# Shaping a nanobody against a MoaD/ThiS family protein

The target is a small MoaD/ThiS family protein from a Candidatus Bathyarchaeota archaeon, possibly one domain of a longer chain. Members of this family typically serve as ubiquitin-like sulfur carriers.

Target sequence: MKIEVKYYAWMREAVGEKEVLEVEEGSTVEKVVKKLIERHASLKEENFIVAVDGRIVNWDTGLKNGDIMALFPPAGGG

The binder is a nanobody, and both chains are numbered sequentially rather than by an antibody scheme.

Starting nanobody: QVQLVESGGGLVQAGGSLRLSCAASGYTDSIEIVGWFRQAPGKEREGVAAMELEDGEKLYADSVKGRFTISRDKGKNTVYLQMDSLKPEDTATYYCAAHVKSGDGRGRWQWGQGTQVTVSS

Structure prediction before any mutation:
């Protein structure tokens, strides 16, 4: 299945505005994020804020074909 | 540096409404994302709403979608959170936050000190 990933803030500069990713059917947000970190050396294992179709979601959320996943910078404590 | 000051919190009965404000000052041209987070006693801080300033994209937690609205004024120095149909489980300290560009290219979240919202049954 295909997922569109949109990058915000510093990730937009480091990776790009967006990309389409082919993933296994039933993939979770976590699985996709780990794949993105493997693909892009500029990304790190961080607790990104992730939204799917404008909804902030936890990382065990399942994705569907054609979902748009937005990555926002992690909001770990200040 | 950016300074953020929240206001508008208080005590309200369930079903009621509050409007939180966040005044930003300092180097505000570097702000790229604004948001609201909350923390209830004994719980981790959670994201409530966020807005990306360049394209206007808005995000909401599932628990508040349809009840809360993030917005900003035309000056972009004040961010609002309109909270309608409030529930006791919305009781928390609410923090304004801004993700600010930095010279190292990564940016950082800047945080306000928080404003208390208490929803009584």
């Amino acid at each position: 299945m295909k997922i569109e990933v949109k990058y915000y803030a510093w990730m937009r500069e480091a990776v790009g505005e967006k990309e389409v990713l082919e993933v296994e059917e039933g993939s979770t947000v976590e699985k996709v994020v780990k794949k993105l970190i493997e693909r892009h050396a500029s990304l790190k294992e961080e607790n990104f804020i992730v939204a799917v179709d404008g909804r902030i979601v936890n990382w065990d959320t399942g994705l569907k074909n054609g979902d748009i996943m937005a990555l926002f910078p992690p909001a770990g404590g200040g | 540096q950016v300074q953020l000051v929240e206001s508008g919190g208080g005590l309200v009965q369930a079903g009621g409404s509050l409007r939180l404000s966040c005044a930003a000052s300092g180097y505000t041209d570097s702000i790229e994302i604004v948001g609201w987070f909350r923390q209830a006693p004994g719980k981790e801080r959670e994201g409530v709403a966020a807005m990306e300033l360049e394209d206007g994209e808005k995000l909401y937690a599932d628990s508040v979608k349809g009840r809360f609205t993030i917005s900003r004024d035309k000056g972009k120095n004040t961010v609002y959170l309109q909270m309608d149909s409030l529930k006791p489980e919305d009781t928390a300290t609410y923090y304004c936050a801004a993700h600010v560009k930095s010279g190292d290219g990564r940016g950082r979240w800047q945080w306000g000190q928080g404003t208390q919202v208490t929803v009584s049954s």

The site on the target spans a face of strands (Tyr8, Ile49, Ala51, Ala70, Phe72), a helix (Trp10, Arg12), the loop from Asp53 to Ile56, and the tail beginning at Pro73. Every structure and binding outcome here comes from computer prediction, not experiment. Each trial mutates the best nanobody so far, called the parent sequence, and is compared with it.

## The binder's loops around the target's helix

The first trial changes glutamate 54 to arginine in CDR2, where the glutamate forms a salt bridge with the target's Arg12. Predicted stability is essentially unchanged, so the parent sequence stays. The new arginine lies against Arg12 despite their like charges, suggesting that this salt bridge contributes little.

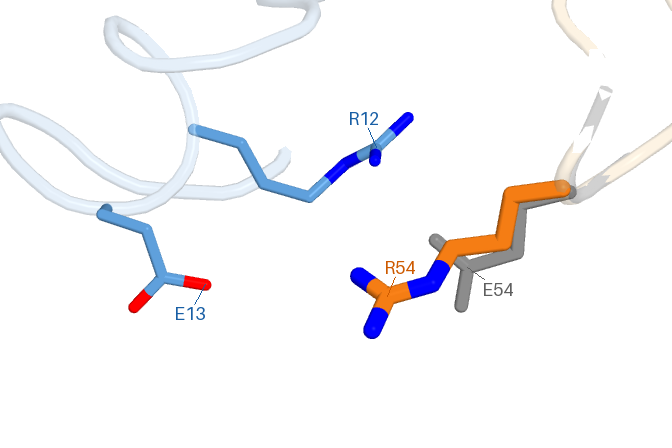
Glutamate 54 to arginine beside the target's Arg12 and Glu13, with the old side chain gray, the new one orange and target residues blue. In every panel, a dashed line is a polar contact in that particular model; the text counts only contacts that most of the models share.

Next come isoleucine 33 to tyrosine, aspartate 55 to methionine and arginine 106 to tyrosine. Ile33 rests on the target's Phe72 and Pro73, Asp55 grazes its Tyr8, and Arg106 lies against its Trp10 and Lys44 while pairing with Glu46. The combination is predicted to destabilize the complex and is dropped. No reliable binding pose emerges, and the loss cannot be assigned to any one mutation.

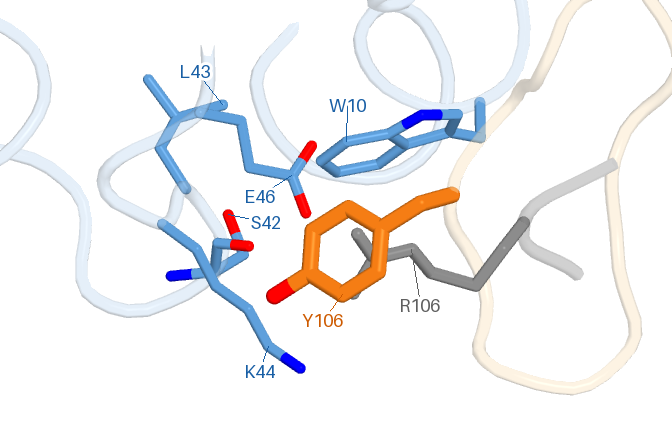
Arginine 106 to tyrosine, overlaid on the earlier pose, near the target's Trp10, Lys44 and Glu46.

Changing only arginine 106 to lysine keeps a positive charge at the CDR3 position that touches the target's Trp10, Lys44 and Glu46. The prediction barely moves, and arginine stays. Lysine retains only the Trp10 contact. Losing the attraction to Glu46 may be offset by escaping the repulsion from Lys44.

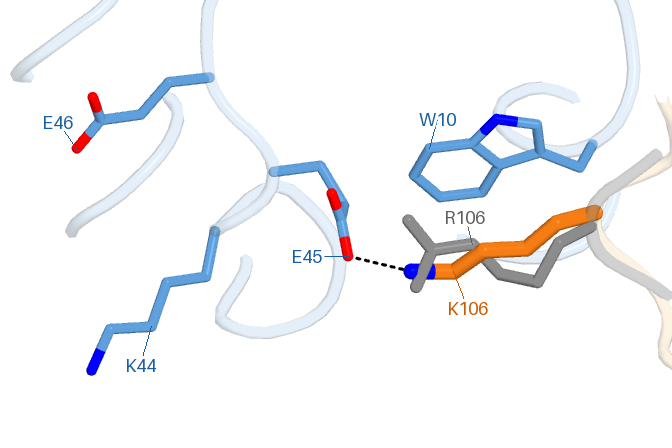
Arginine 106 to lysine, with the target's Trp10, Lys44 and Glu46.

Another trial combines isoleucine 33 to arginine, glutamate 57 to valine and glycine 105 to alanine. Ile33 covers the target's Phe72 and Pro73, and Gly105 brushes its Trp10. Glu57 forms a salt bridge with the target's Lys6, and both touches and hydrogen-bonds to Tyr8. The result is a large predicted loss, with no dependable placement of the nanobody, and the set is discarded. A charge against the nonpolar Phe72 and Pro73 is a plausible cause, but it is not tested alone.

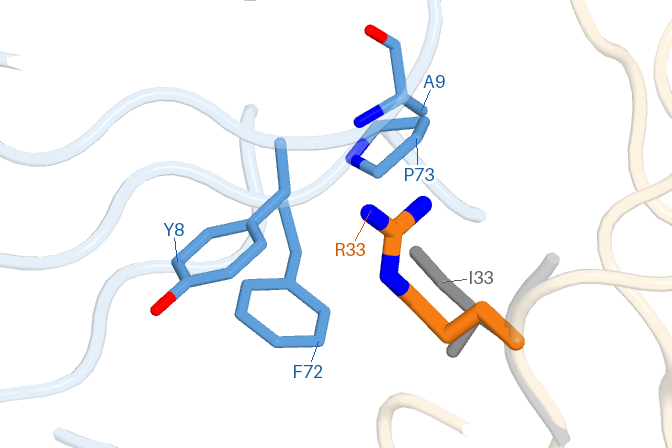
Isoleucine 33 to arginine, superimposed on the earlier pose, near the target's Phe72 and Pro73.

Glutamate 54 to isoleucine puts a nonpolar side chain in place of the partner of the target's Arg12. This is predicted to be neutral and is not kept. Isoleucine hardly reaches Arg12, while the binder's Lys101 picks up a salt bridge with the target's Glu13. Again, the charge pair at position 54 looks dispensable.

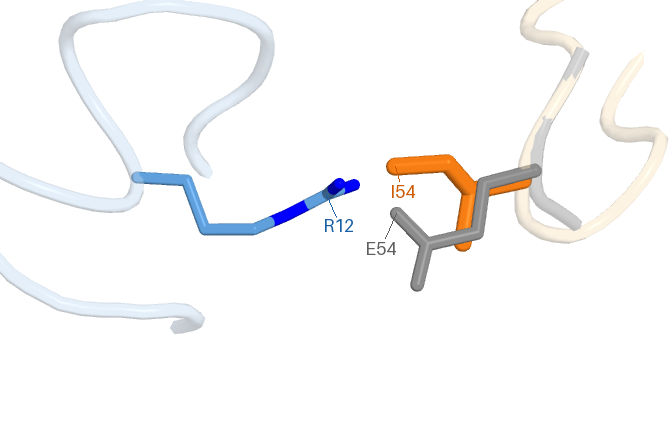
Glutamate 54 to isoleucine, next to the target's Arg12.

## The strand face and its borders

Aspartate 55 to proline, glutamate 57 to tryptophan and histidine 99 to tyrosine are tried together. On the target, Asp55 skims Tyr8, Glu57 engages Lys6 and Tyr8, and His99 leans on Pro73. This variant brings a predicted loss and is set aside. Its binding pose is uncertain. Proline could distort CDR2, or the larger rings could crowd the interface, but the trial cannot separate these possibilities.

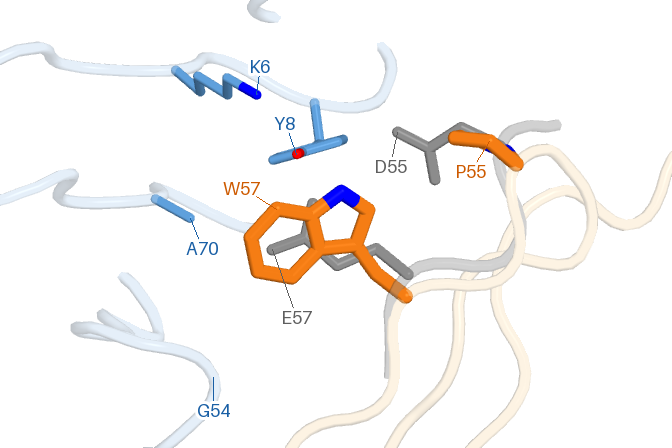
Glutamate 57 to tryptophan and aspartate 55 to proline, near the target's Lys6, Tyr8, Gly54 and Ala70.

Glutamate 57 to tyrosine replaces the same partner of the target's Lys6 and Tyr8, this time alone. It is predicted to stabilize the complex greatly, and the variant becomes the parent sequence. Tyrosine packs against the target's Tyr8, Ala70 and Phe72 and hydrogen-bonds to the backbone of its Gly54. The binder's Ala50 also meets Phe72, and its Asp55 settles against Tyr8. Covering this largely nonpolar patch with an uncharged side chain is probably worth more than the lost salt bridge.

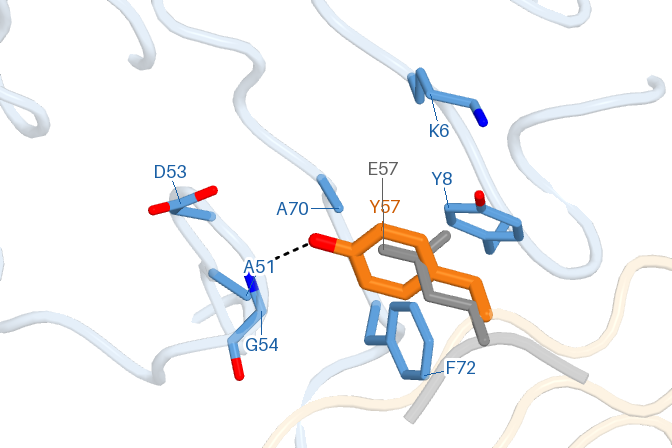
Glutamate 57 to tyrosine, among the target's Lys6, Tyr8, Gly54, Ala70 and Phe72.

In CDR1, isoleucine 33 to leucine moves the branch point of the side chain resting on the target's Phe72 and Pro73. The prediction shows a loss of stability, so isoleucine stays. Leucine touches both residues, but the binder's Ala50 loses Phe72 and its Trp109 loses a hydrogen bond to the Pro73 backbone. Isoleucine's shape seems to help its neighbors seat properly.

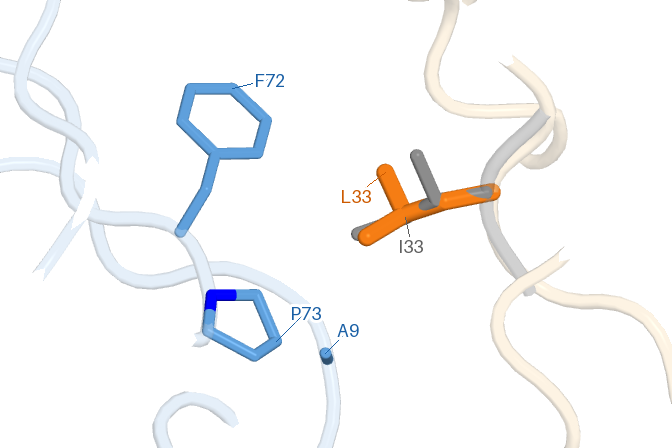
Isoleucine 33 to leucine, against the target's Ala9, Phe72 and Pro73.

The next trial changes glutamate 52 to aspartate, glutamate 54 to arginine and lysine 58 to isoleucine. Glu52 touches the target's Tyr8 and Phe72, both glutamates pair with its Arg12, and Lys58 only grazes its Gly54. Together they give a predicted gain, and all three enter the parent sequence.

The shorter Asp52 keeps Tyr8 and the Arg12 salt bridge but leaves Phe72. Arg54 lies along Arg12 and pairs with the target's Glu17, while Ile58 remains at the fringe. Drawing a carboxylate away from Phe72 may help, although no single mutation can take the credit.

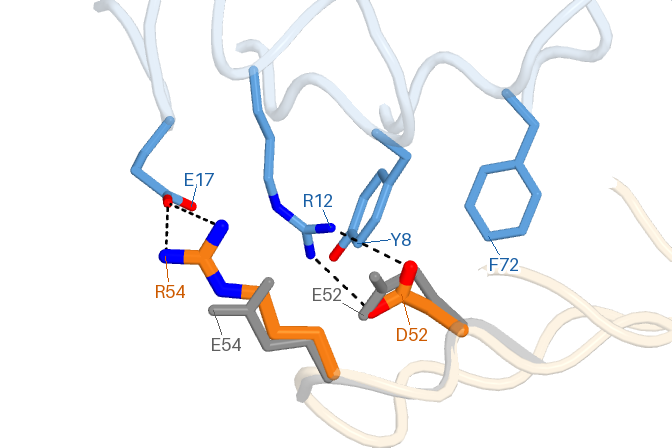
Glutamate 52 to aspartate and glutamate 54 to arginine, with the target's Tyr8, Arg12, Glu17 and Phe72.

## CDR3 and the target's tail

Histidine 99 to phenylalanine swaps the ring that leans on the target's Pro73. Neither a gain nor a loss is predicted, and histidine is retained. Phenylalanine also reaches the target's Ala9 and Trp10, but the binder's Glu32 loses its contact with Ala9. The extra packing may largely be a trade between neighbors.

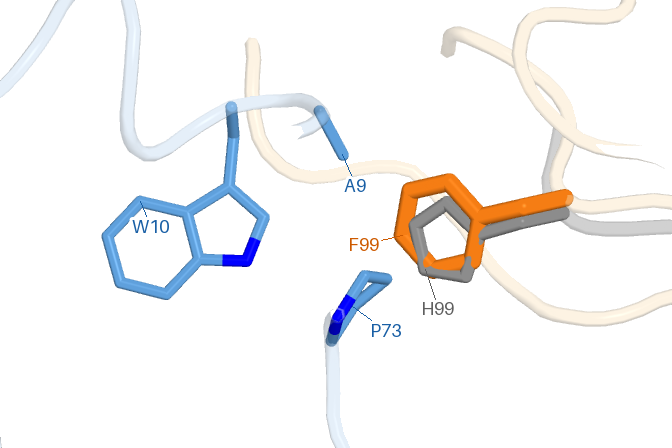
Histidine 99 to phenylalanine, near the target's Ala9, Trp10 and Pro73.

Arginine 108 to glutamate reverses a charge that has no lasting contact with the target. Predicted stability holds level, and the mutation is not adopted. Glutamate finds no partner either, which likely explains the indifference.

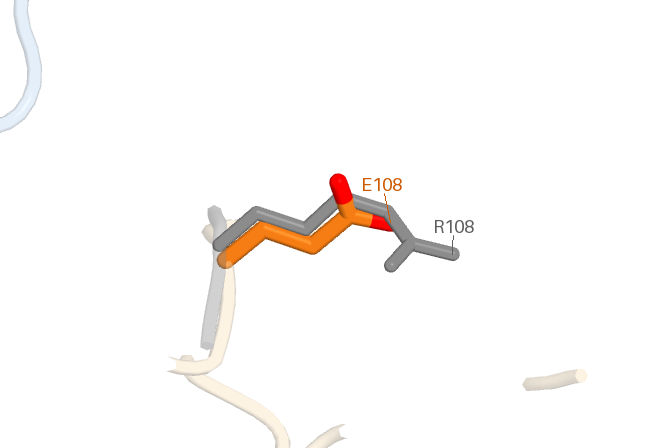
Arginine 108 to glutamate, with no target residue close enough to draw.

Glycine 103 to alanine adds a methyl group at another position that stays clear of the target. It makes no appreciable predicted difference, so glycine remains. Alanine is also out of reach, and any stiffening of the loop brings no evident benefit.

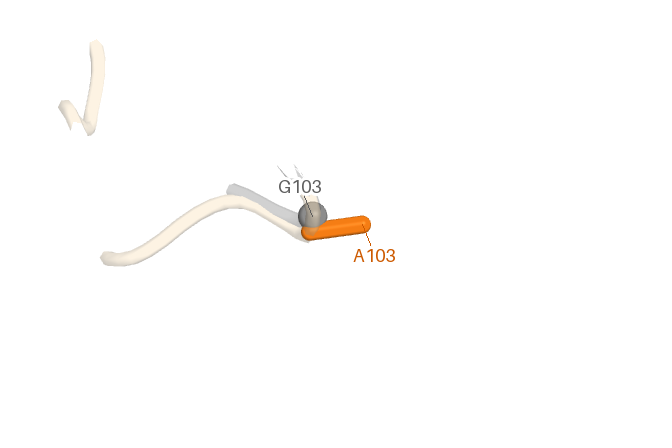
Glycine 103 to alanine, too far from the target for any of its residues to be shown.

## Along CDR2

Isoleucine 58 to leucine alters a residue that just brushes the target's Gly54. The two versions are predicted to be about equally stable, and the parent sequence stands. Leucine is just as peripheral, so shape probably matters little here. The binder's Ala50 loses Phe72 without an evident cost.

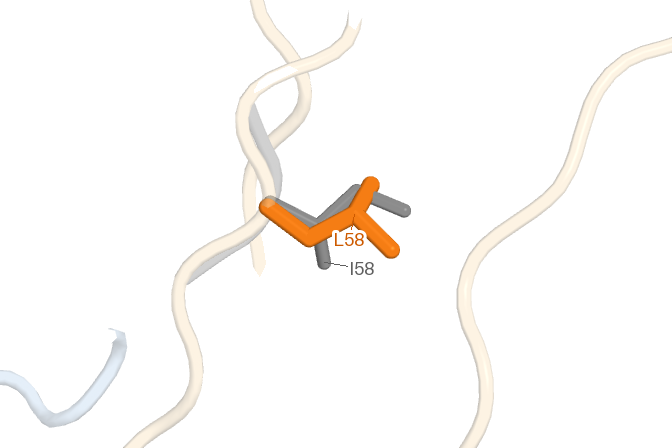
Isoleucine 58 to leucine, with no target residue near enough to appear.

Arginine 54 to glutamate restores the original residue where arginine lies against the target's Arg12 and pairs with its Glu17. The predicted effect is negligible, and arginine stays. Glutamate regains the Arg12 salt bridge but now sits near the like charge of Glu17. Either charge apparently meets one attraction and one repulsion. This suggests that the earlier three-mutation gain owes more to position 52, position 58 or both.

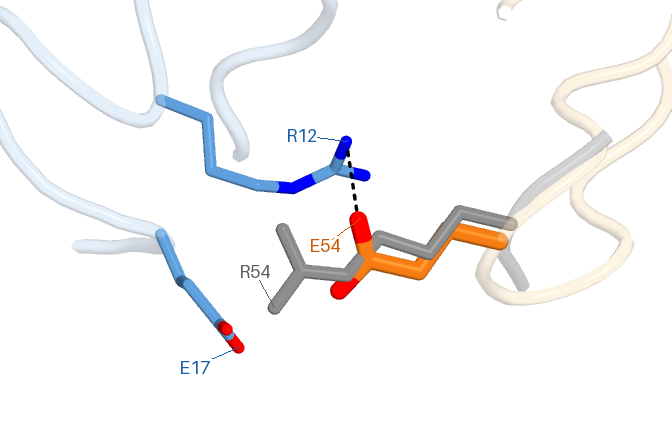
Arginine 54 to glutamate, with the target's Arg12 and Glu17.

Leucine 59 to arginine changes a side chain nestled among the target's Ala51, Gly54, Ile56 and Phe72. It is predicted to destabilize the complex severely and is not carried forward. The nanobody no longer has a well-defined pose. Most likely, this nonpolar spot cannot accommodate a long, charged side chain that needs water or an acidic partner.

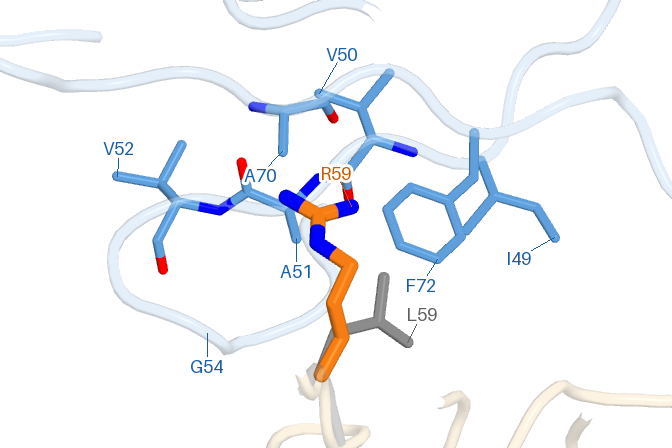
Leucine 59 to arginine, placed on the earlier pose, near the target's Ile49, Ala51, Gly54 and Phe72.

Tyrosine 57 to methionine removes the ring that covers the target's Tyr8, Ala70 and Phe72, along with its hydrogen bond to the Gly54 backbone. Predicted stability is about the same, and tyrosine is kept. Methionine holds on to Tyr8 and Phe72, although the binder's Leu59 loses contact with the target's Gly54. Nonpolar coverage of those two aromatic residues therefore seems more important than the ring or its hydrogen bond.

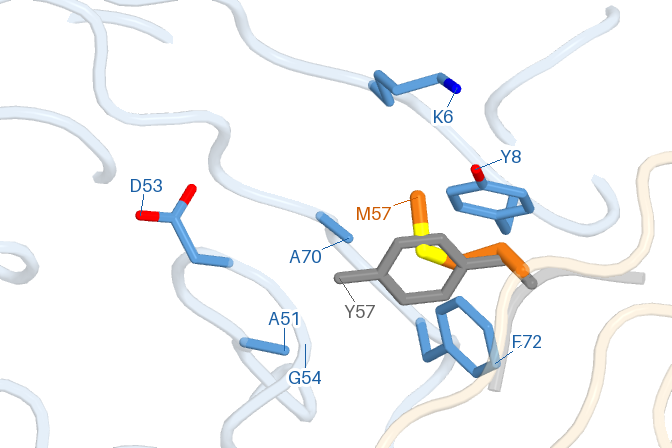
Tyrosine 57 to methionine, among the target's Tyr8, Gly54, Ala70 and Phe72.

## The whole interface

The best design carries glutamate 52 to aspartate, glutamate 54 to arginine, glutamate 57 to tyrosine and lysine 58 to isoleucine. It shows a large predicted gain over the starting nanobody, with a confidently modelled interface.

Final nanobody: QVQLVESGGGLVQAGGSLRLSCAASGYTDSIEIVGWFRQAPGKEREGVAAMDLRDGYILYADSVKGRFTISRDKGKNTVYLQMDSLKPEDTATYYCAAHVKSGDGRGRWQWGQGTQVTVSS

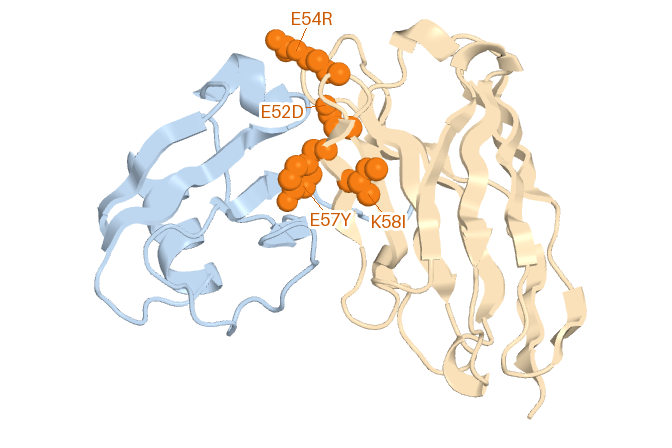
The final complex, with the target pale blue, the binder pale orange and the side chains that differ from the start as orange spheres.

The predictions favor well-fitted nonpolar packing around the target's Phe72 and Tyr8. On the binder, that means isoleucine at 33, leucine at 59, and tyrosine or methionine at 57. Valine and tryptophan at 57 appear only in combinations with predicted losses, so their own effects remain unknown.

Around this core, the binder's Asp52 and Asp55 pair with the target's Arg12, and its Asp62 pairs with Arg55. The binder's Tyr60 forms backbone hydrogen bonds with the target's Gly54 and Ile56, while its Phe37, Trp109 and Trp111 hold the tail at Ala75. These framework contacts and Trp109 are not tested by mutation. Binder positions 54, 99, 103, 106 and 108 tolerate the single changes tried, and 58 accepts isoleucine or leucine.

What the predictions disfavor is arginine at 59, glutamate at 57 and even the modest reshaping of isoleucine 33 to leucine. They reward keeping charge off the nonpolar face more than rearranging salt bridges around its rim.